Side-chain replacements in a minibinder against a bacterial acetyltransferase

The target is a bacterial GCN5 family acetyltransferase.

Target sequence: MKIRRATYEDLPDLLRLYGFLQSDDPVPDFRDAAVHRHWEAILRDPRLLYFVAEAEGKVASTCTLTLIPNLNRAMRPYGLIENVVTDPDFRQQGLATGVLHAALAQAWREGCYKVMLLTGSKKAETLRFYEKAGFLRGIKTGFIAYPE

Starting binder sequence: SIKEKILKKLKAQKNAEEGFNFLVEVVMLGLKAEKKVGYKILKQFLQDNAKDLQKLIRTNKKFKDLFDTAKIYAEKIGQQEVHDAFLEVDKGLQ

A model of the two together, with the target as the first chain:
């Protein structure tokens, strides 16, 4: 397997992977020019970091890391990981662990004092997966607000 | 071969629009080896079907939008020969 930063060319595969996430929203169409322009804007932002895992000639797992500037904690940034997804046909090959470790390593190189993620899953298997990947659960209480 | 497989599927498409749509899927969502071969086939397809594609661009806004998106994509990923083939189709539109 190969773990790397995403490039412009990865947009169609990223959108395909997002189709495996549980969401009511439709996945953007890789044929739509506005989607490509949005991806270009993301790629220009040095704080929005996309990671992918390649296996068998296919982009099969991804996560995103956002670097958040901070005044507190001696002005060290912190990170947020979102959109962790693996193609079901490629599960149990360590791909998701690989992208998470790459994201954490980059965050530490950027000087982050912590990296957080939230999961909607309550399954013990999912929680153990994140713990084995290096995350501690139960340290903070998560809250979510949605627009009205 | 990968080339023969893609060409067989391309020939099964009913018209130039469906052929173009198929090739865009190959180059954007195919396996890495299929993408590499797919760009060579797409270049030739653009050259061989320029008149049919120009008619579609003039008469079908959705197709024109896809054509332009694929053209820009080819440029952005460094497929210059394919991008040049897109530009040659555009020249016939005036």
């Amino acid at each position: 397997m190969k773990i790397r930063r995403a490039t412009y060319e990865d947009l169609p595969d990223l959108l395909r992977l997002y189709g495996f996430l549980q969401s009511d929203d439709p996945v953007p169409d890789f044929r739509d020019a506005a989607v490509h322009r949005h991806w270009e804007a993301i790629l220009r932002d040095p704080r929005l970091l996309y990671f992918v895992a390649e296996a068998e000639g296919k982009v099969a797992s991804t996560c995103t890391l956002t670097l958040i500037p901070n005044l507190n904690r001696a002005m060290r940034p912190y990170g947020l990981i979102e959109n962790v997804v693996t193609d079901p046909d490629f599960r149990q090959q360590g791909l998701a662990t690989g992208v998470l470790h790459a994201a954490l390593a980059q965050a530490w190189r950027e000087g982050c004092y912590k990296v957080m993620l939230l999961t909607g899953s309550k399954k013990a298997e999912t929680l153990r997966f994140y713990e084995k990947a290096g995350f501690l659960r139960g340290i903070k209480t998560g809250f979510i607000a949605y627009p009205e | 071969s990968i080339k023969e497989k893609i060409l067989k599927k391309l020939k099964a498409q009913k018209n130039a629009e469906e052929g173009f749509n198929f090739l865009v899927e190959v180059v954007m969502l195919g396996l890495k080896a299929e993408k590499k071969v797919g760009y060579k086939i797409l270049k030739q397809f653009l050259q061989d079907n320029a008149k049919d594609l120009q008619k579609l661009i003039r008469t079908n806004k959705k197709f024109k939008d896809l054509f332009d998106t694929a053209k820009i994509y080819a440029e952005k990923i460094g497929q210059q020969e394919v991008h040049d083939a897109f530009l040659e189709v555009d020249k016939g539109l005036q």

All structures and binding effects described here are computed, not measured, and may be mistaken.

The first variant makes the replacements E25→R, L29→M and Y73→V in the starting binder, which serves as the template until a variant improves on it. E25 grazes target R31, and L29 rests against target P12, R16 and F30. Y73, in helix 4, lies against target Y8, E9, P12 and H36 and hydrogen bonds to the E9 backbone. In this mutant, predicted binding is greatly diminished. No reliable complex emerges, so the new contacts are unknown. Valine may be too small to cover the surface that tyrosine occupies, although the other replacements could contribute.

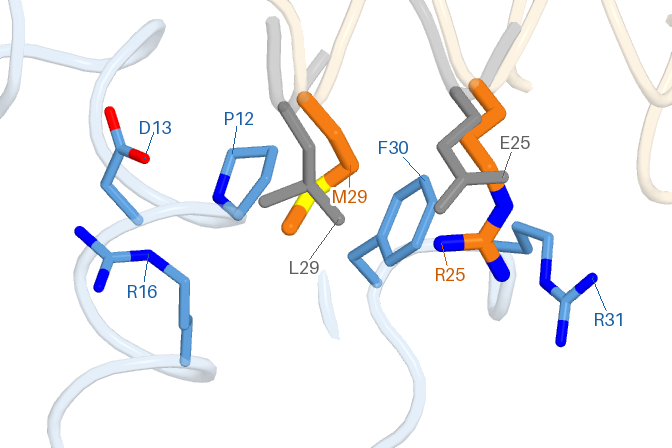
L29→M and E25→R near target P12, R16, F30 and R31, with old side chains in gray, new ones in orange and target residues in blue. Dashes in these pictures mark polar contacts in a single prediction; the discussion ignores those that don't recur across predictions.

The next variant combines L29→F, L31→E and K76→R. Besides the contacts of L29, these positions supply a loop contact, L31 against target K58, and a helix 4 contact, K76 against target Y8 with a salt bridge to target E40. Due to these replacements, the modelled interaction is severely undermined. The binder has no dependable placement. Arginine keeps the charge of lysine and glutamate could in principle pair with target K58, but suitable charges evidently do not guarantee a fit. The variant is set aside.

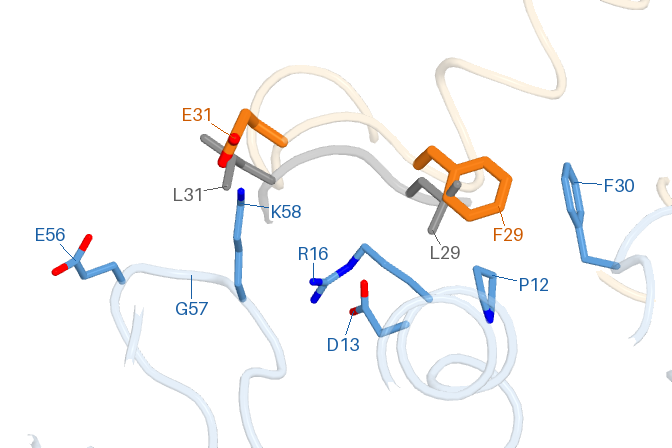
L29→F and L31→E beside target P12, R16, F30 and K58.

E25→A, L31→Y and Y73→F alter the side chains facing target R31, target K58 and the patch around target P12, respectively. The predicted affinity they confer exceeds that of the template. A25 still brushes target R31, and Y31 lies against target K58. F73 keeps the packing of tyrosine without its hydrogen bond, which suggests that the ring matters more than the hydroxyl. The source of the gain is not isolated, and all three replacements enter the template.

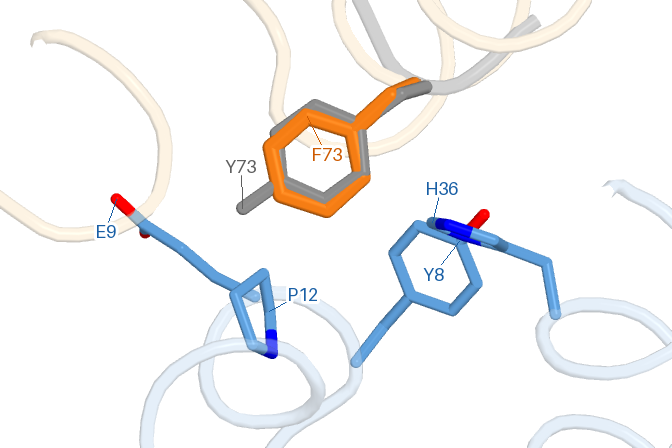
Y73→F among target Y8, E9, P12 and H36.

F73→K and I77→V both fall in helix 4, where F73 covers target Y8, E9, P12 and H36, and I77 adjoins it on target Y8 and E9. In their presence, predicted binding appears greatly diminished. The model cannot place the binder with confidence. A flexible, charged lysine is probably a poor substitute for a flat ring, and the shorter valine may remove further packing. The template is unchanged.

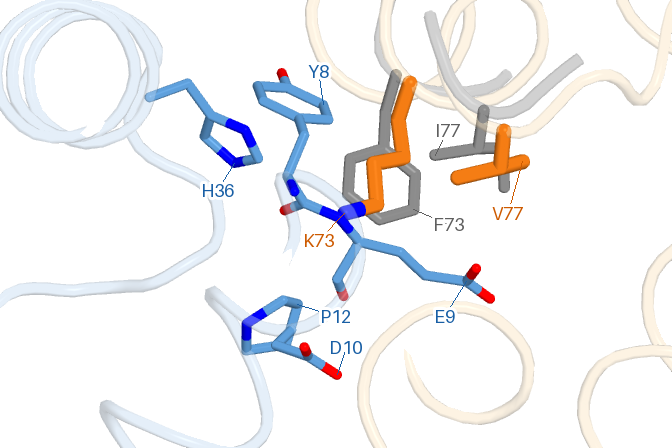
F73→K and I77→V overlaid on the template's pose, near target Y8, E9, P12 and H36.

Another variant pairs K35→Q with F73→I. K35, in helix 3, forms a salt bridge with target D13, while F73 supplies the ring against target P12 and its neighbors. After these replacements, the binder is expected to bind far more loosely. No convincing complex is found. Glutamine cannot form the salt bridge, and isoleucine, though hydrophobic, is branched rather than flat. Either could explain the loss, and neither is kept.

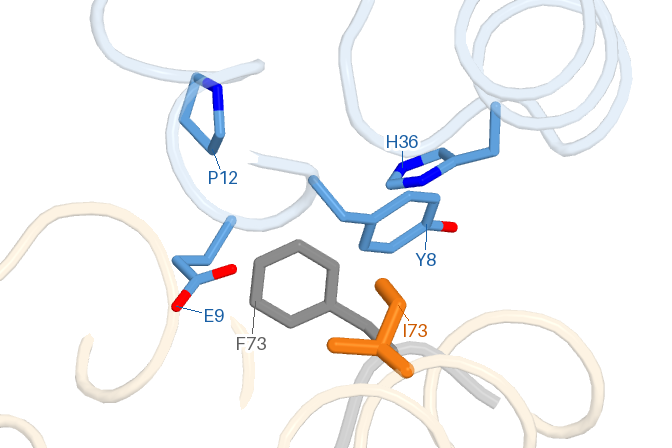
F73→I beside target Y8, E9, P12 and H36.

In A12→S, K32→R and A33→E, the two alanines have no persistent target contact, whereas K32 lies against target G57 and makes a backbone-to-backbone hydrogen bond with it. The model suggests that these replacements leave affinity about where it was. R32 preserves those contacts and adds a salt bridge to target E54, while S12 and E33 remain out of contact. An added ion pair need not bring a net gain, perhaps because charged groups give up favorable contacts with water to form it. The template stays as it is.

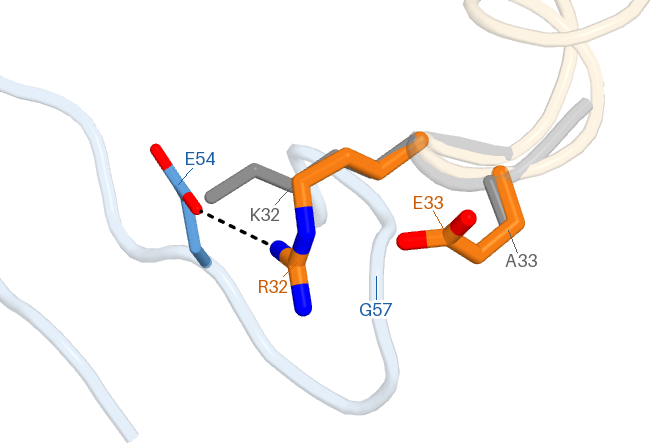
K32→R and A33→E with target E54 and G57.

V24→L, L29→F and Y31→F follow. V24 lightly touches target F30, L29 sits against target P12, R16 and F30, and Y31 meets target K58. In this mutant, predicted binding is diminished. Both L24 and F29 lose contact with target F30, although F29 retains target P12 and R16. F31 reaches target E56 as well as K58, binder T69 gains target R31 and A33, and binder F73 gains target F30. These additions do not rescue the variant, which is dropped. Since both variants carrying F29 fare poorly, leucine may fit this site better than a rigid ring.

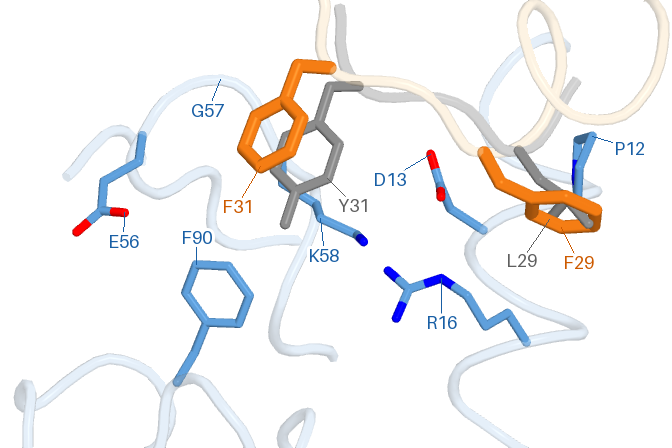
L29→F and Y31→F near target P12, R16, E56 and K58.

The next set is A25→W, K35→R and F73→R. A25 only skims target R31, K35 pairs with target D13, and F73 covers the patch around target P12. Due to these replacements, the interaction is predicted to be badly undermined, and the template is retained. The binder's position is uncertain. Arginine has a planar end, but its charge probably suits the patch poorly, and the bulky tryptophan may also crowd the interface.

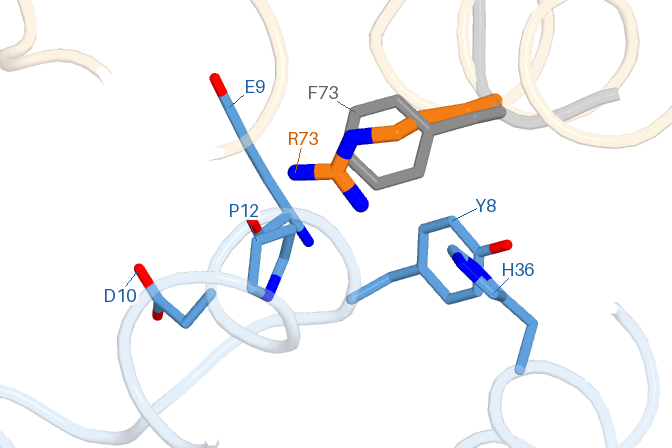
F73→R overlaid on the template's pose, with target Y8, E9, P12 and H36.

K32→R now returns with K62→E. K32 holds target G57 through packing and its backbone hydrogen bond, and K62, in helix 4, has no lasting target contact. The computed affinity conferred by the pair exceeds that of the template. R32 again bridges to target E54, despite lying near the like charge of target K2, and E62 forms a salt bridge with target R31. Binder L29 gains a hydrogen bond to the backbone of target K58 but leaves target F30. Binder L66 picks up target F30, T69 picks up target R31, and I77 leaves target Y8. Because R32 brought no gain in its earlier combination, the charge reversal at 62 is a plausible contributor, though it is not tested alone. Both replacements are carried forward.

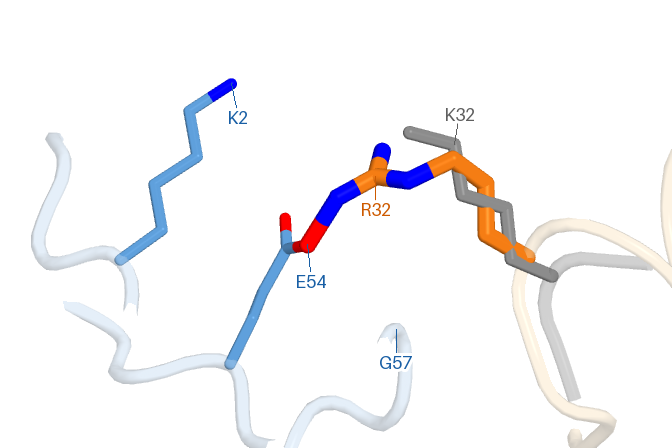
K32→R with target K2, E54 and G57.

K35→Y, F73→L and I77→L change the partner of target D13, the ring now touching target Y8, E9, P12, F30 and H36, and the isoleucine against target E9. In their presence, modelled binding appears sharply diminished. No trustworthy pose results. Tyrosine removes the positive charge facing target D13, and the leucines, while nonpolar, may not reproduce the shapes they replace. None is adopted.

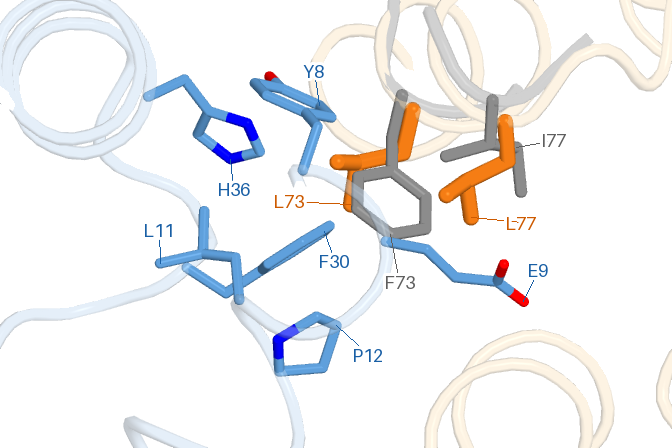
F73→L and I77→L overlaid on the template's pose, near target Y8, E9, P12, F30 and H36.

Next come A25→E, L53→I and A70→V. Neither A25 nor L53 makes steady contact in this template, and A70 just touches target F30. After these replacements, the binder is predicted to bind tighter. E25, the starting residue, again grazes target R31, while I53 and V70 have no steady contact. Binder L29 regains target F30, but L66 loses it, T69 leaves target R31, and the salt bridge from E62 disappears. These contacts do not readily explain the gain, which might instead reflect packing within the binder. This variant becomes the template.

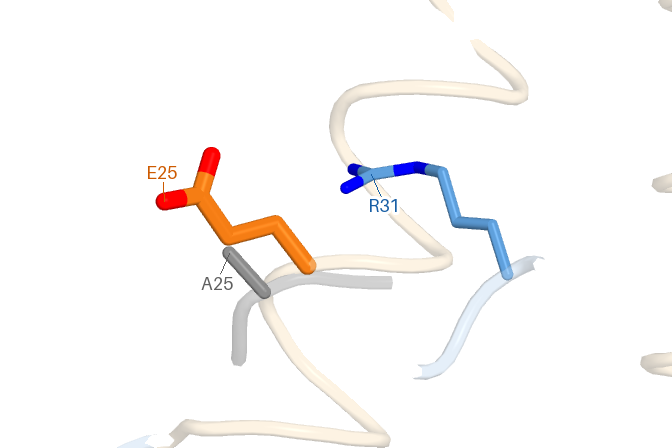
A25→E beside target R31.

K3→A, A74→M and D90→E lie in helices 1, 4 and 5, and none of the original residues consistently touches the target. The model suggests that they leave affinity essentially where it was. The new side chains also make no steady contact, which probably explains the indifference, and they are not kept.

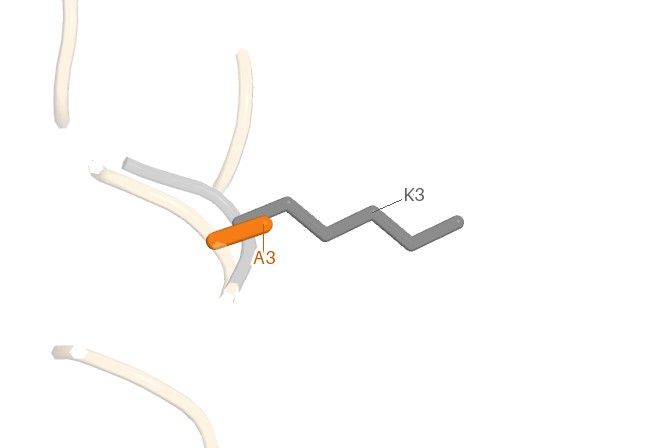
K3→A, with no target residue near enough to draw.

A16→P and A74→M replace alanines in helices 2 and 4, both without regular target contact. In this mutant, predicted binding is preserved. Neither new residue engages the target. Proline often disrupts helices, but position 16 appears to tolerate it. With no gain, the template stands.

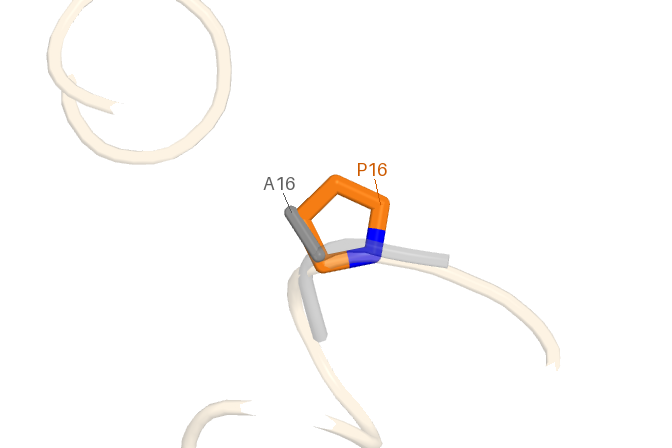
A16→P, with no target residue close by.

E25→N, R32→F and F73→D affect the light contact with target R31, the contacts with target E54 and G57, and the ring over target P12. Due to these replacements, the computed interaction is severely undermined. No credible arrangement of the complex remains. Phenylalanine cannot pair with target E54, and aspartate would put a short, negative side chain beside target E9, so both changes are plausibly harmful. The variant is discarded.

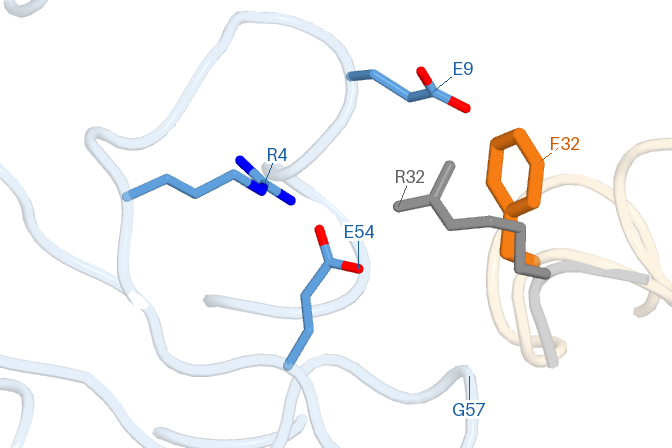
R32→F overlaid on the template's pose, with target R4, E9, E54 and G57.

A74→M and D90→E are then tried without K3→A, again at positions lacking steady contact. The predicted affinity they confer roughly equals that of the template, which is retained. Neither M74 nor E90 engages the target. Position 74 directly follows F73, but adjacent residues in a helix point about 100 degrees apart, which may explain its tolerance.

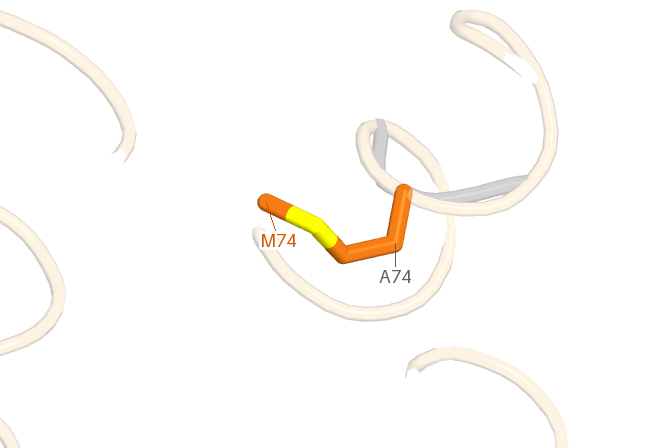
A74→M, with no target residue within drawing range.

E25→F, F73→L and I77→M replace the glutamate near target R31, the ring on target Y8, E9, P12 and H36, and the isoleucine on target Y8 and E9. In their presence, predicted binding appears greatly diminished, and they are rejected. The binder again lacks a reliable pose, this time with K35 intact. Every variant with a nonaromatic residue at 73 behaves this way, which strongly suggests a need for the ring, although each also carries other replacements.

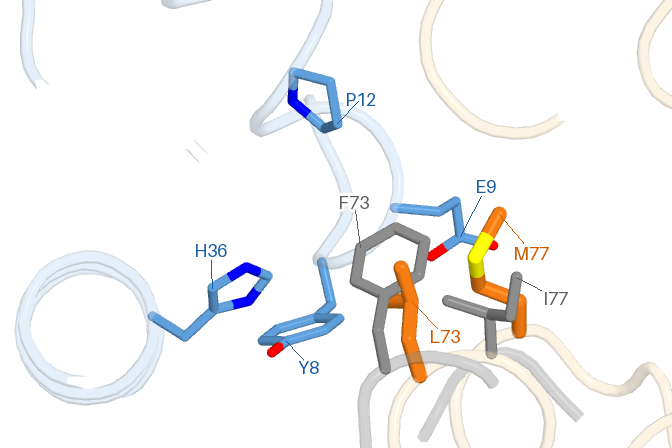
F73→L and I77→M with target Y8, E9, P12 and H36.

The best design is the template established by A25→E, L53→I and A70→V. It differs from the start by L31→Y, K32→R, L53→I, K62→E, A70→V and Y73→F, and it is predicted to bind far better, with a confidently modelled interface.

Final binder sequence: SIKEKILKKLKAQKNAEEGFNFLVEVVMLGYRAEKKVGYKILKQFLQDNAKDIQKLIRTNKEFKDLFDTVKIFAEKIGQQEVHDAFLEVDKGLQ

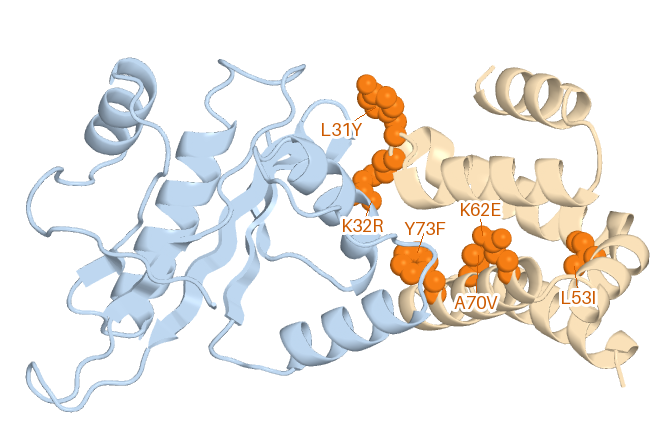
The final complex, with the target in pale blue, the binder in pale orange and side chains that differ from the start as orange spheres.

Above all, the predictions favor an aromatic ring at binder position 73, against target Y8, E9, P12 and H36. The best design uses phenylalanine, flanked by I77 on target Y8 and E9, T69 on target H36, and L66 on target R31. From helix 2, the nonpolar M28 and L29 cover target P12 and F30, with L29 also meeting target R16, while Y31 lies against target K58. Positive side chains meet the target's acidic residues: R32 pairs with E54, K35 with D13, and K76 with E40. Backbone hydrogen bonds from L29 and R32 to target K58 and G57 complete the interface.

The predictions disfavor aliphatic or charged residues at 73. Less conclusively, since these changes come only in combinations, they disfavor phenylalanine at 29 and replacement of K35, K76 or I77. The replacements tried at 3, 16, 74 and 90, which lack steady target contact, are tolerated but bring no predicted benefit.